The target is the OTU domain of the RNA replication protein of Citrus leprosis virus C.

Target sequence: LTVIQVPGDGNCLYYCFVKACLYRGISVCDLKSRLRDSPYFLEVAKLARDAGEDEFLDSLERDGVYGNKFTLILISKTFNVNICVHLKGGRELITHFISNKGSRFIHLQLEHSHYSLLVPC

Starting nanobody, numbered sequentially along the chain: ELQLVESGGGLVQAGGSLTVSCAASGFTISVVNMGWSRQAPGKERELVAYIKPDGSTHYEDTVKGRFTISRDNAKNTLYLQMNSLKPEDTAMYYCARENLRTPRFDYWGQGTQVTVSG

All structures and binding outcomes here are computed predictions, and none has been measured.

Trial 1 makes T28K in CDR1, where the binder's Thr28 rests against target Asp50 and shares a backbone hydrogen bond with it. The result is a predicted gain, and this design becomes the reference, the running best on which trials build. Lys28 keeps those contacts and adds a salt bridge to Asp50, which apparently outweighs repulsion from the target's nearby Lys46.

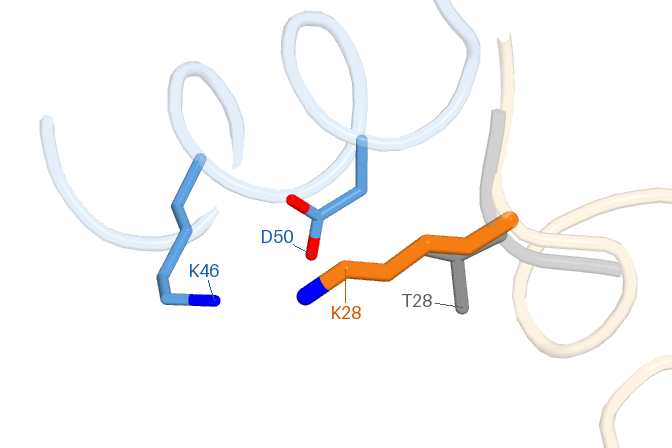
T28K beside target Lys46 and Asp50, with the old side chain gray, the new one orange and target residues blue. Only one of the repeated predictions is pictured each time, with dashes for its possible hydrogen bonds; only those that persist from model to model count as bonds in the text.

Trial 2 combines Y50L in CDR2 with P103A and R104I in CDR3. Tyr50 touches target Ile94, Pro103 meets Leu87, His96 and Leu110, and Arg104 grazes the Lys88 loop. Predicted binding is essentially unchanged, so the reference stays. Ala103 retains only Leu87, while Leu50 and Ile104 reach target Leu93 and Glu92 respectively, perhaps compensating.

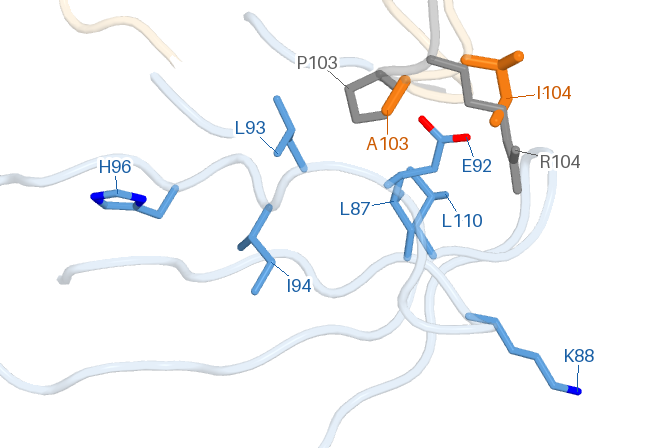
P103A and R104I near target Leu87, Glu92, His96 and Leu110.

Trial 3 pairs K52V, at a CDR2 position without lasting target contact, with P103Y, replacing the proline against target Leu87, His96 and Leu110. A slight predicted gain carries both into the reference. Val52 remains unengaged, whereas Tyr103 spans target Lys69, Val85, Leu87, Thr95 and Leu110, and binder Asn33 gains a hydrogen bond to Lys69. Fuller coverage of this largely hydrophobic patch may help, though neither replacement is tested alone.

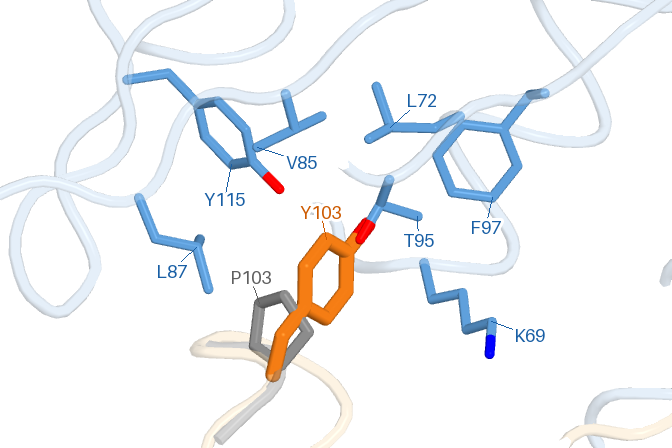
P103Y among target Lys69, Val85, Leu87 and Thr95.

Trial 4 makes R101V and R104Y. Arg101 forms a salt bridge with target Glu55 and touches Tyr66, while Arg104 hydrogen-bonds to the backbone of target Lys88. The prediction hardly moves. Val101 meets target Ser113 and Tyr104 hydrogen-bonds to Arg91, suggesting that other contacts can substitute for those of the arginines.

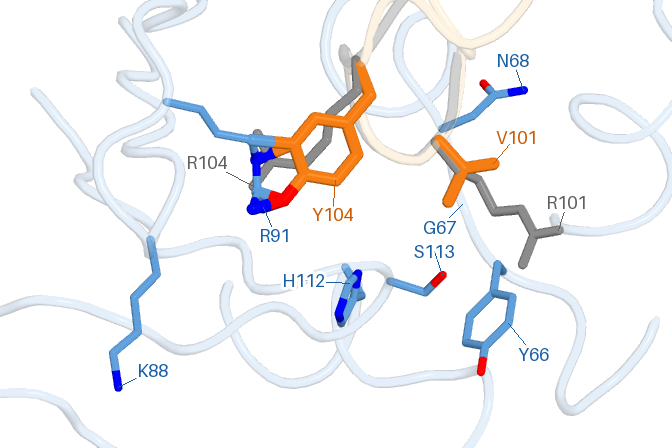
R101V and R104Y near target Tyr66, Lys88, Arg91 and Ser113.

Trial 5 introduces N33Y in CDR1 with D54E and S56T in CDR2. Only Asn33 engages the target steadily, through its hydrogen bond to Lys69. A slight predicted loss follows. Tyr33 lies against target Lys69 and His96 without that bond, a plausible cost, and the CDR2 replacements find no regular partner.

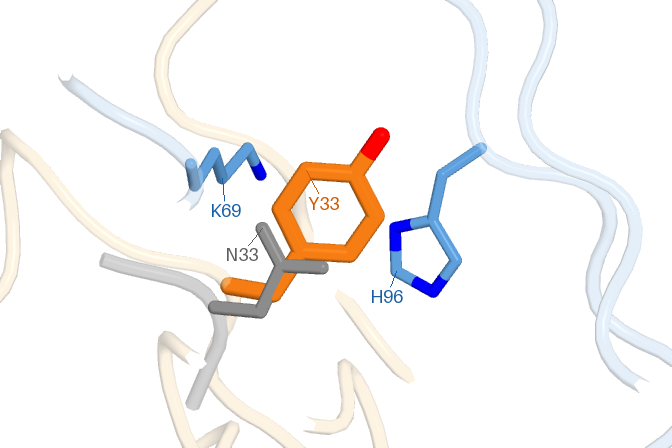
N33Y beside target Lys69 and His96.

Trial 6 alters CDR3 with R97M, R101F and Y103I. Arg97 hydrogen-bonds to the backbone of target Ala51, Arg101 pairs with Glu55, and Tyr103 covers the hydrophobic patch. Predicted binding stays about level. Met97 only brushes Ala51, Phe101 lies along target Glu55, Tyr66 and Asn68, and Ile103 keeps part of the patch while its backbone bonds to target His96. These contacts may offset the lost polar ones.

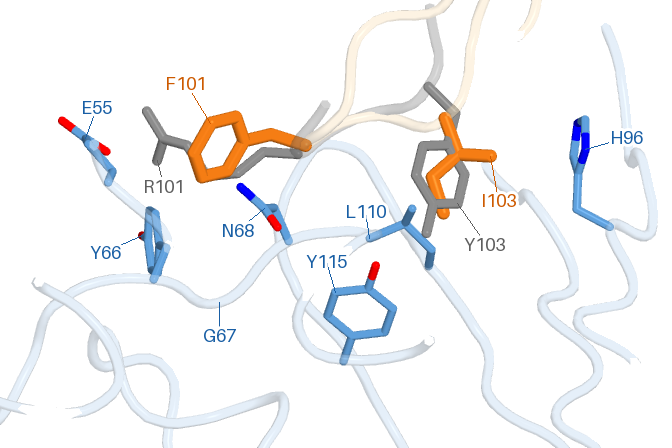
Y103I and R101F near target Glu55, Tyr66, His96 and Leu110.

Trial 7 tests L100S in CDR3. Leu100 nestles against target Glu53, Lys69 and Phe70, with a backbone hydrogen bond to Lys69. This brings a predicted loss. Ser100 keeps the backbone bond, touches Phe70 and hydrogen-bonds to Glu53, but that probably fails to repay the missing nonpolar surface.

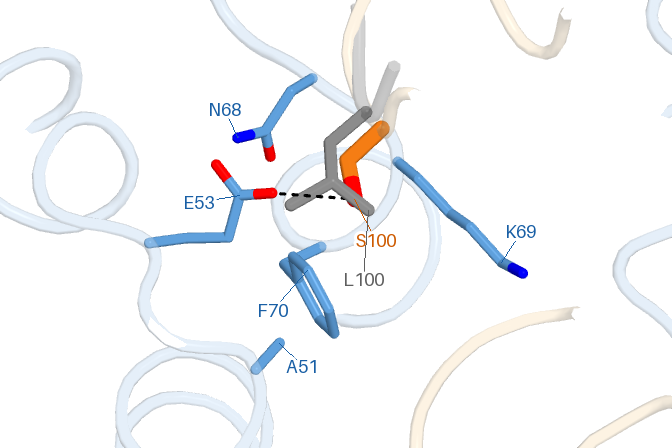
L100S beside target Glu53, Lys69 and Phe70.

Trial 8 replaces the same leucine with L100T, and the design is predicted to roughly match the reference. Thr100 bonds as serine does but also rests against target Glu53. Its extra methyl group may preserve enough packing to explain the difference.

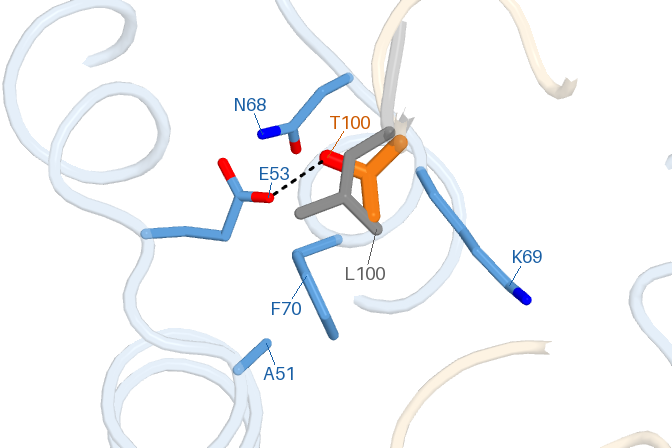
L100T beside target Glu53, Lys69 and Phe70.

Trial 9 reverses a CDR3 charge with E98R, where Glu98 forms a salt bridge with target Lys69. The predicted loss is large. Arg98 pairs with target Glu92 instead, and binder Asn33 also loses its bond to Lys69. A positive side chain seems poorly suited beside this lysine.

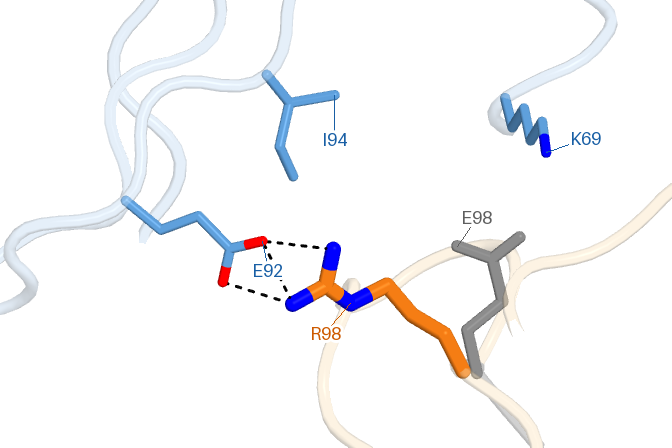
E98R near target Lys69, Glu92 and Ile94.

Trial 10 combines N33Y with the reversion V52K. Asn33 bonds to target Lys69, while Val52 has no stable partner. There is a slight predicted loss. Tyr33 now touches target Ile94, and Lys52 stays unengaged. As in trial 5, the missing hydrogen bond may matter, although N33Y again has company.

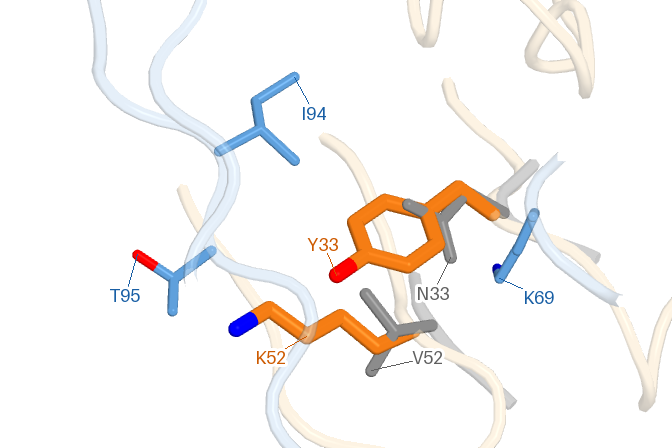
N33Y and V52K with target Lys69, Ile94 and Thr95.

Trial 11 makes V31L in CDR1 with T102G and Y103F in CDR3. Val31 touches target Asp50 and Ala51, Thr102 touches His112, and Tyr103 occupies the hydrophobic patch. Together they give a predicted loss. Leu31 adds target Leu47 and Phe103 adds Leu72 and Phe97, but Gly102 makes little contact. Glycine may loosen the loop, though the contacts alone do not identify the cause.

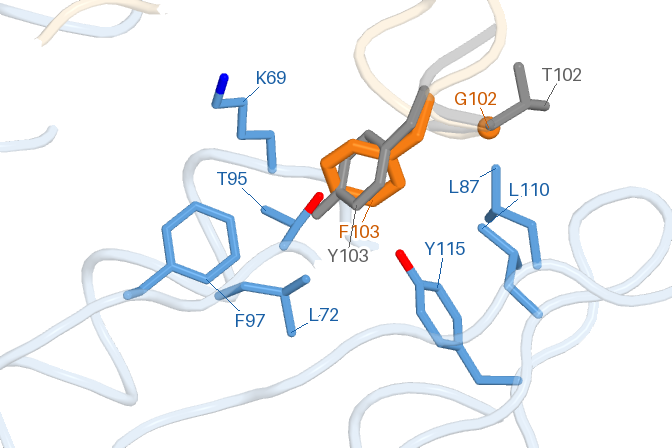
Y103F and T102G near target Leu72, Leu87, Phe97 and Leu110.

Trial 12 joins N33D, L100G and Y103F, replacing residues that all contact target Lys69. The outcome is a slight predicted loss. Gly100 is left with backbone bonds only, while Asp33 forms a salt bridge with Lys69 and Phe103 spreads over the patch, its backbone bonding to target His96. These additions may cushion the removal of leucine's side chain.

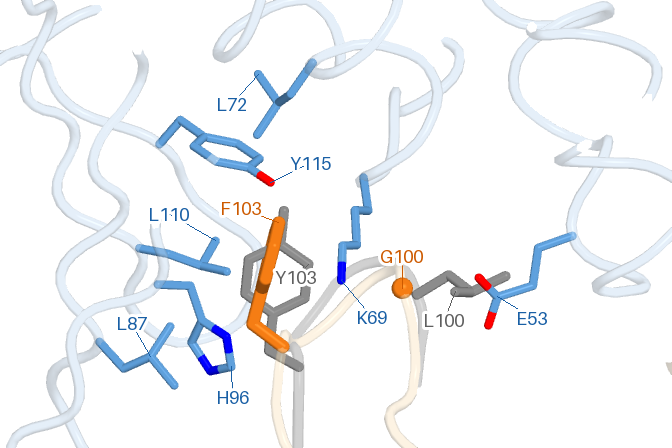
Y103F and L100G near target Glu53, Lys69, Leu87 and His96.

Trial 13 uses E98Q to neutralize the glutamate paired with target Lys69. No appreciable change is predicted. Gln98 hydrogen-bonds to the lysine, so, taken with trial 9, this position appears to need a compatible polar group more than a full negative charge.

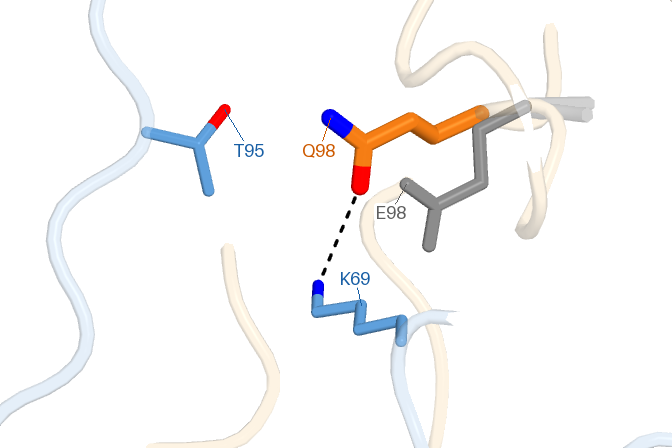
E98Q beside target Lys69 and Thr95.

Trial 14 combines F27N in CDR1 with R101Q and T102W. Phe27 touches target Ala51, Arg101 engages Glu55 and Tyr66, and Thr102 meets His112. A predicted loss results. Asn27 still touches Ala51, Gln101 shifts to target Asn68, and Trp102 reaches Tyr66, Leu110 and Ser113. The Glu55 salt bridge disappears, as do the hydrogen bonds from binder Asn33 and Arg97, so the cost may be spread across the interface.

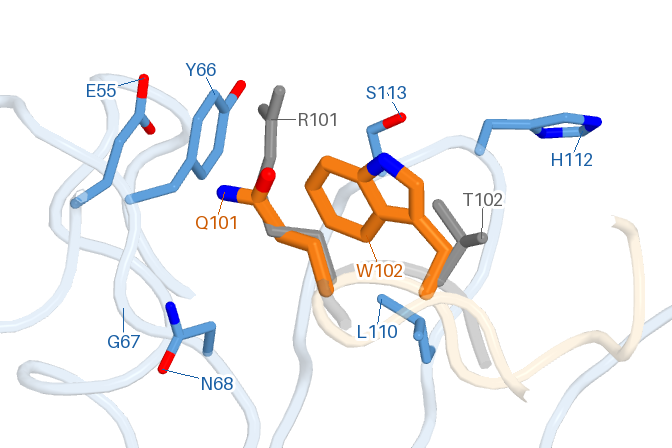
R101Q and T102W near target Glu55, Tyr66, Asn68 and His112.

Trial 15 makes S30N and N33D in CDR1, where Ser30 has no lasting contact and Asn33 bonds to target Lys69. The prediction is about even with the reference. Asn30 stays free, and Asp33 forms salt bridges with target Lys69 and Arg91. The cost of removing water from these charges may cancel their attraction.

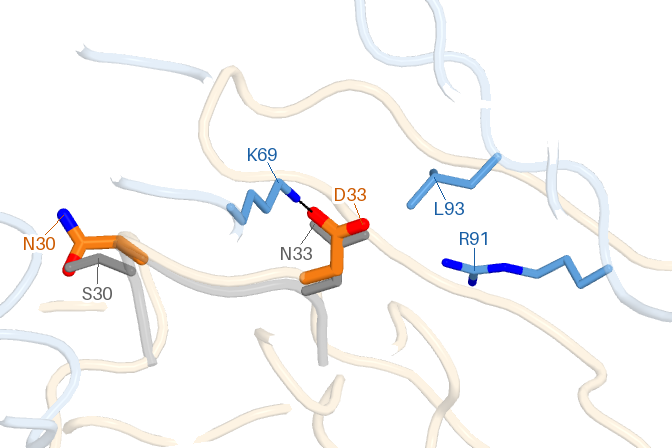
N33D and S30N with target Lys69, Arg91 and Leu93.

Trial 16 tests R97E at the arginine bonded to the backbone of target Ala51. It produces a predicted loss. Glu97 cannot donate that hydrogen bond and scarcely reaches Ala51. Since methionine also loses the bond in the level result of trial 6, negative charge near the target's Asp50 and Glu53 may be the greater problem.

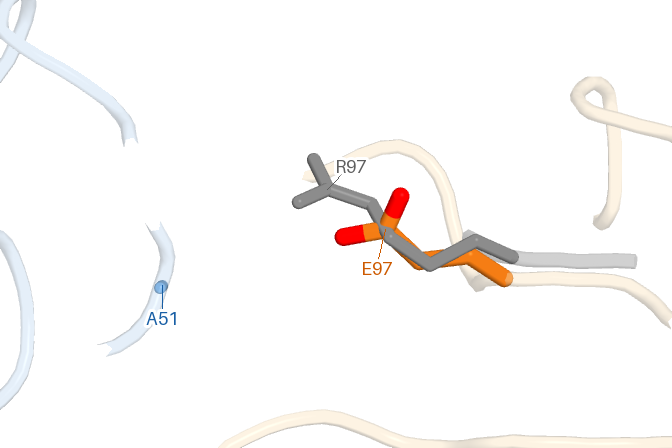
R97E beside target Ala51.

Trial 17 pairs V31F with R104Q. Val31 sits against target Asp50 and Ala51, and Arg104 bonds to the Lys88 backbone. A large predicted loss follows. Phe31 adds target Leu47, Gln104 only skims the surface, and binder Asn33 and Arg101 lose their bonds to Lys69 and Glu55. A bulky ring against the target helix may displace the binder, though R104Q could contribute.

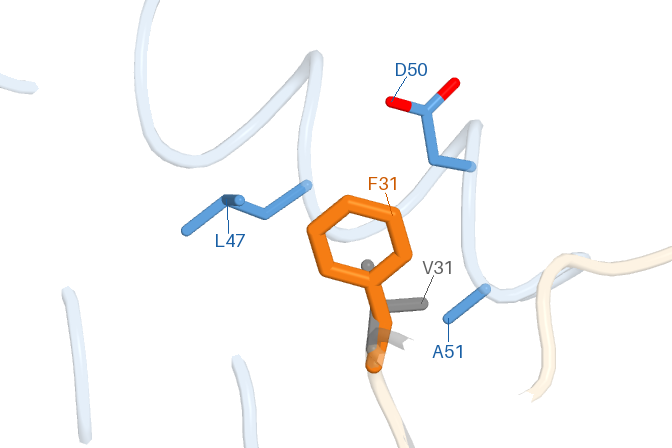
V31F against target Leu47, Asp50 and Ala51.

Trial 18 makes T57L in CDR2 with N99S and Y103L in CDR3. Thr57 and Asn99 lack persistent contacts, while Tyr103 covers the hydrophobic patch. The combination yields a predicted gain and becomes the reference. Leu57 and Ser99 remain unengaged. Leu103 fits against target Lys69, Val85, Leu87, His96 and Leu110, its backbone bonding to His96, and binder Arg104 now touches Leu87. Better fit in the patch is a likely reason, but indirect effects of the other replacements cannot be excluded.

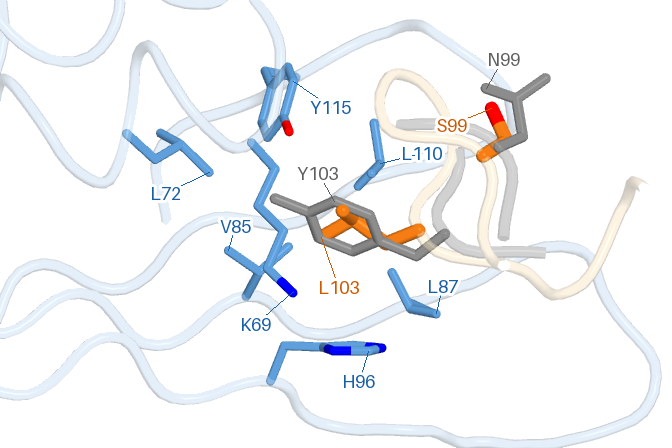
Y103L and N99S with target Lys69, Val85, Leu87, His96 and Leu110.

This design is the best overall, carrying T28K, K52V, T57L, N99S and P103L relative to the start. Its predicted gain over the starting nanobody is large, and its interface is modelled with confidence.

Final sequence: ELQLVESGGGLVQAGGSLTVSCAASGFKISVVNMGWSRQAPGKERELVAYIVPDGSLHYEDTVKGRFTISRDNAKNTLYLQMNSLKPEDTAMYYCARESLRTLRFDYWGQGTQVTVSG

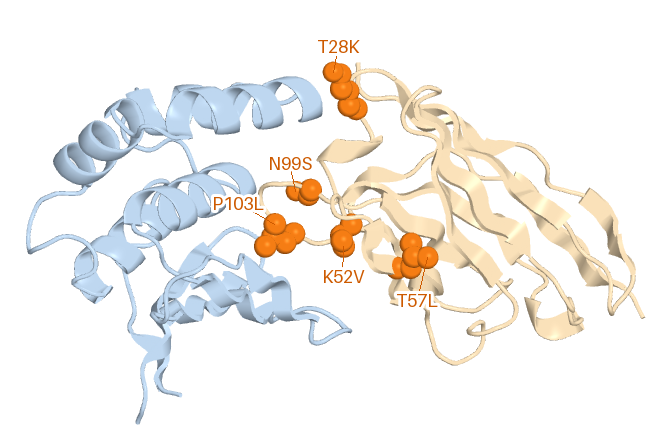
The final complex, with the target pale blue, the binder pale orange and side chains that differ from the start as orange spheres.

The predictions favor a binder whose CDR3 surrounds target Lys69 and covers the neighboring hydrophobic patch, while CDR1 holds the helix bearing Asp50 and Ala51. On the helix side, they favor lysine at binder position 28, the only gain traced to a single replacement, along with a compact Val31 and Arg97. Around Lys69, they favor glutamate or glutamine at binder position 98, asparagine or aspartate at 33, and leucine or threonine at 100. For the patch formed by target Val85, Leu87 and Leu110, leucine at binder position 103 has the best support, although it is only tested in combination. The binder's Arg101 and Arg104 form salt bridges with target Glu55 and Glu92 in the final model, yet appear replaceable in some combinations.

The predictions argue most directly against arginine at binder position 98, glutamate at 97 and serine at 100. With less certainty, because the evidence comes from combined replacements, they also discourage larger side chains at 31, tyrosine at 33, and glycine or tryptophan in place of Thr102.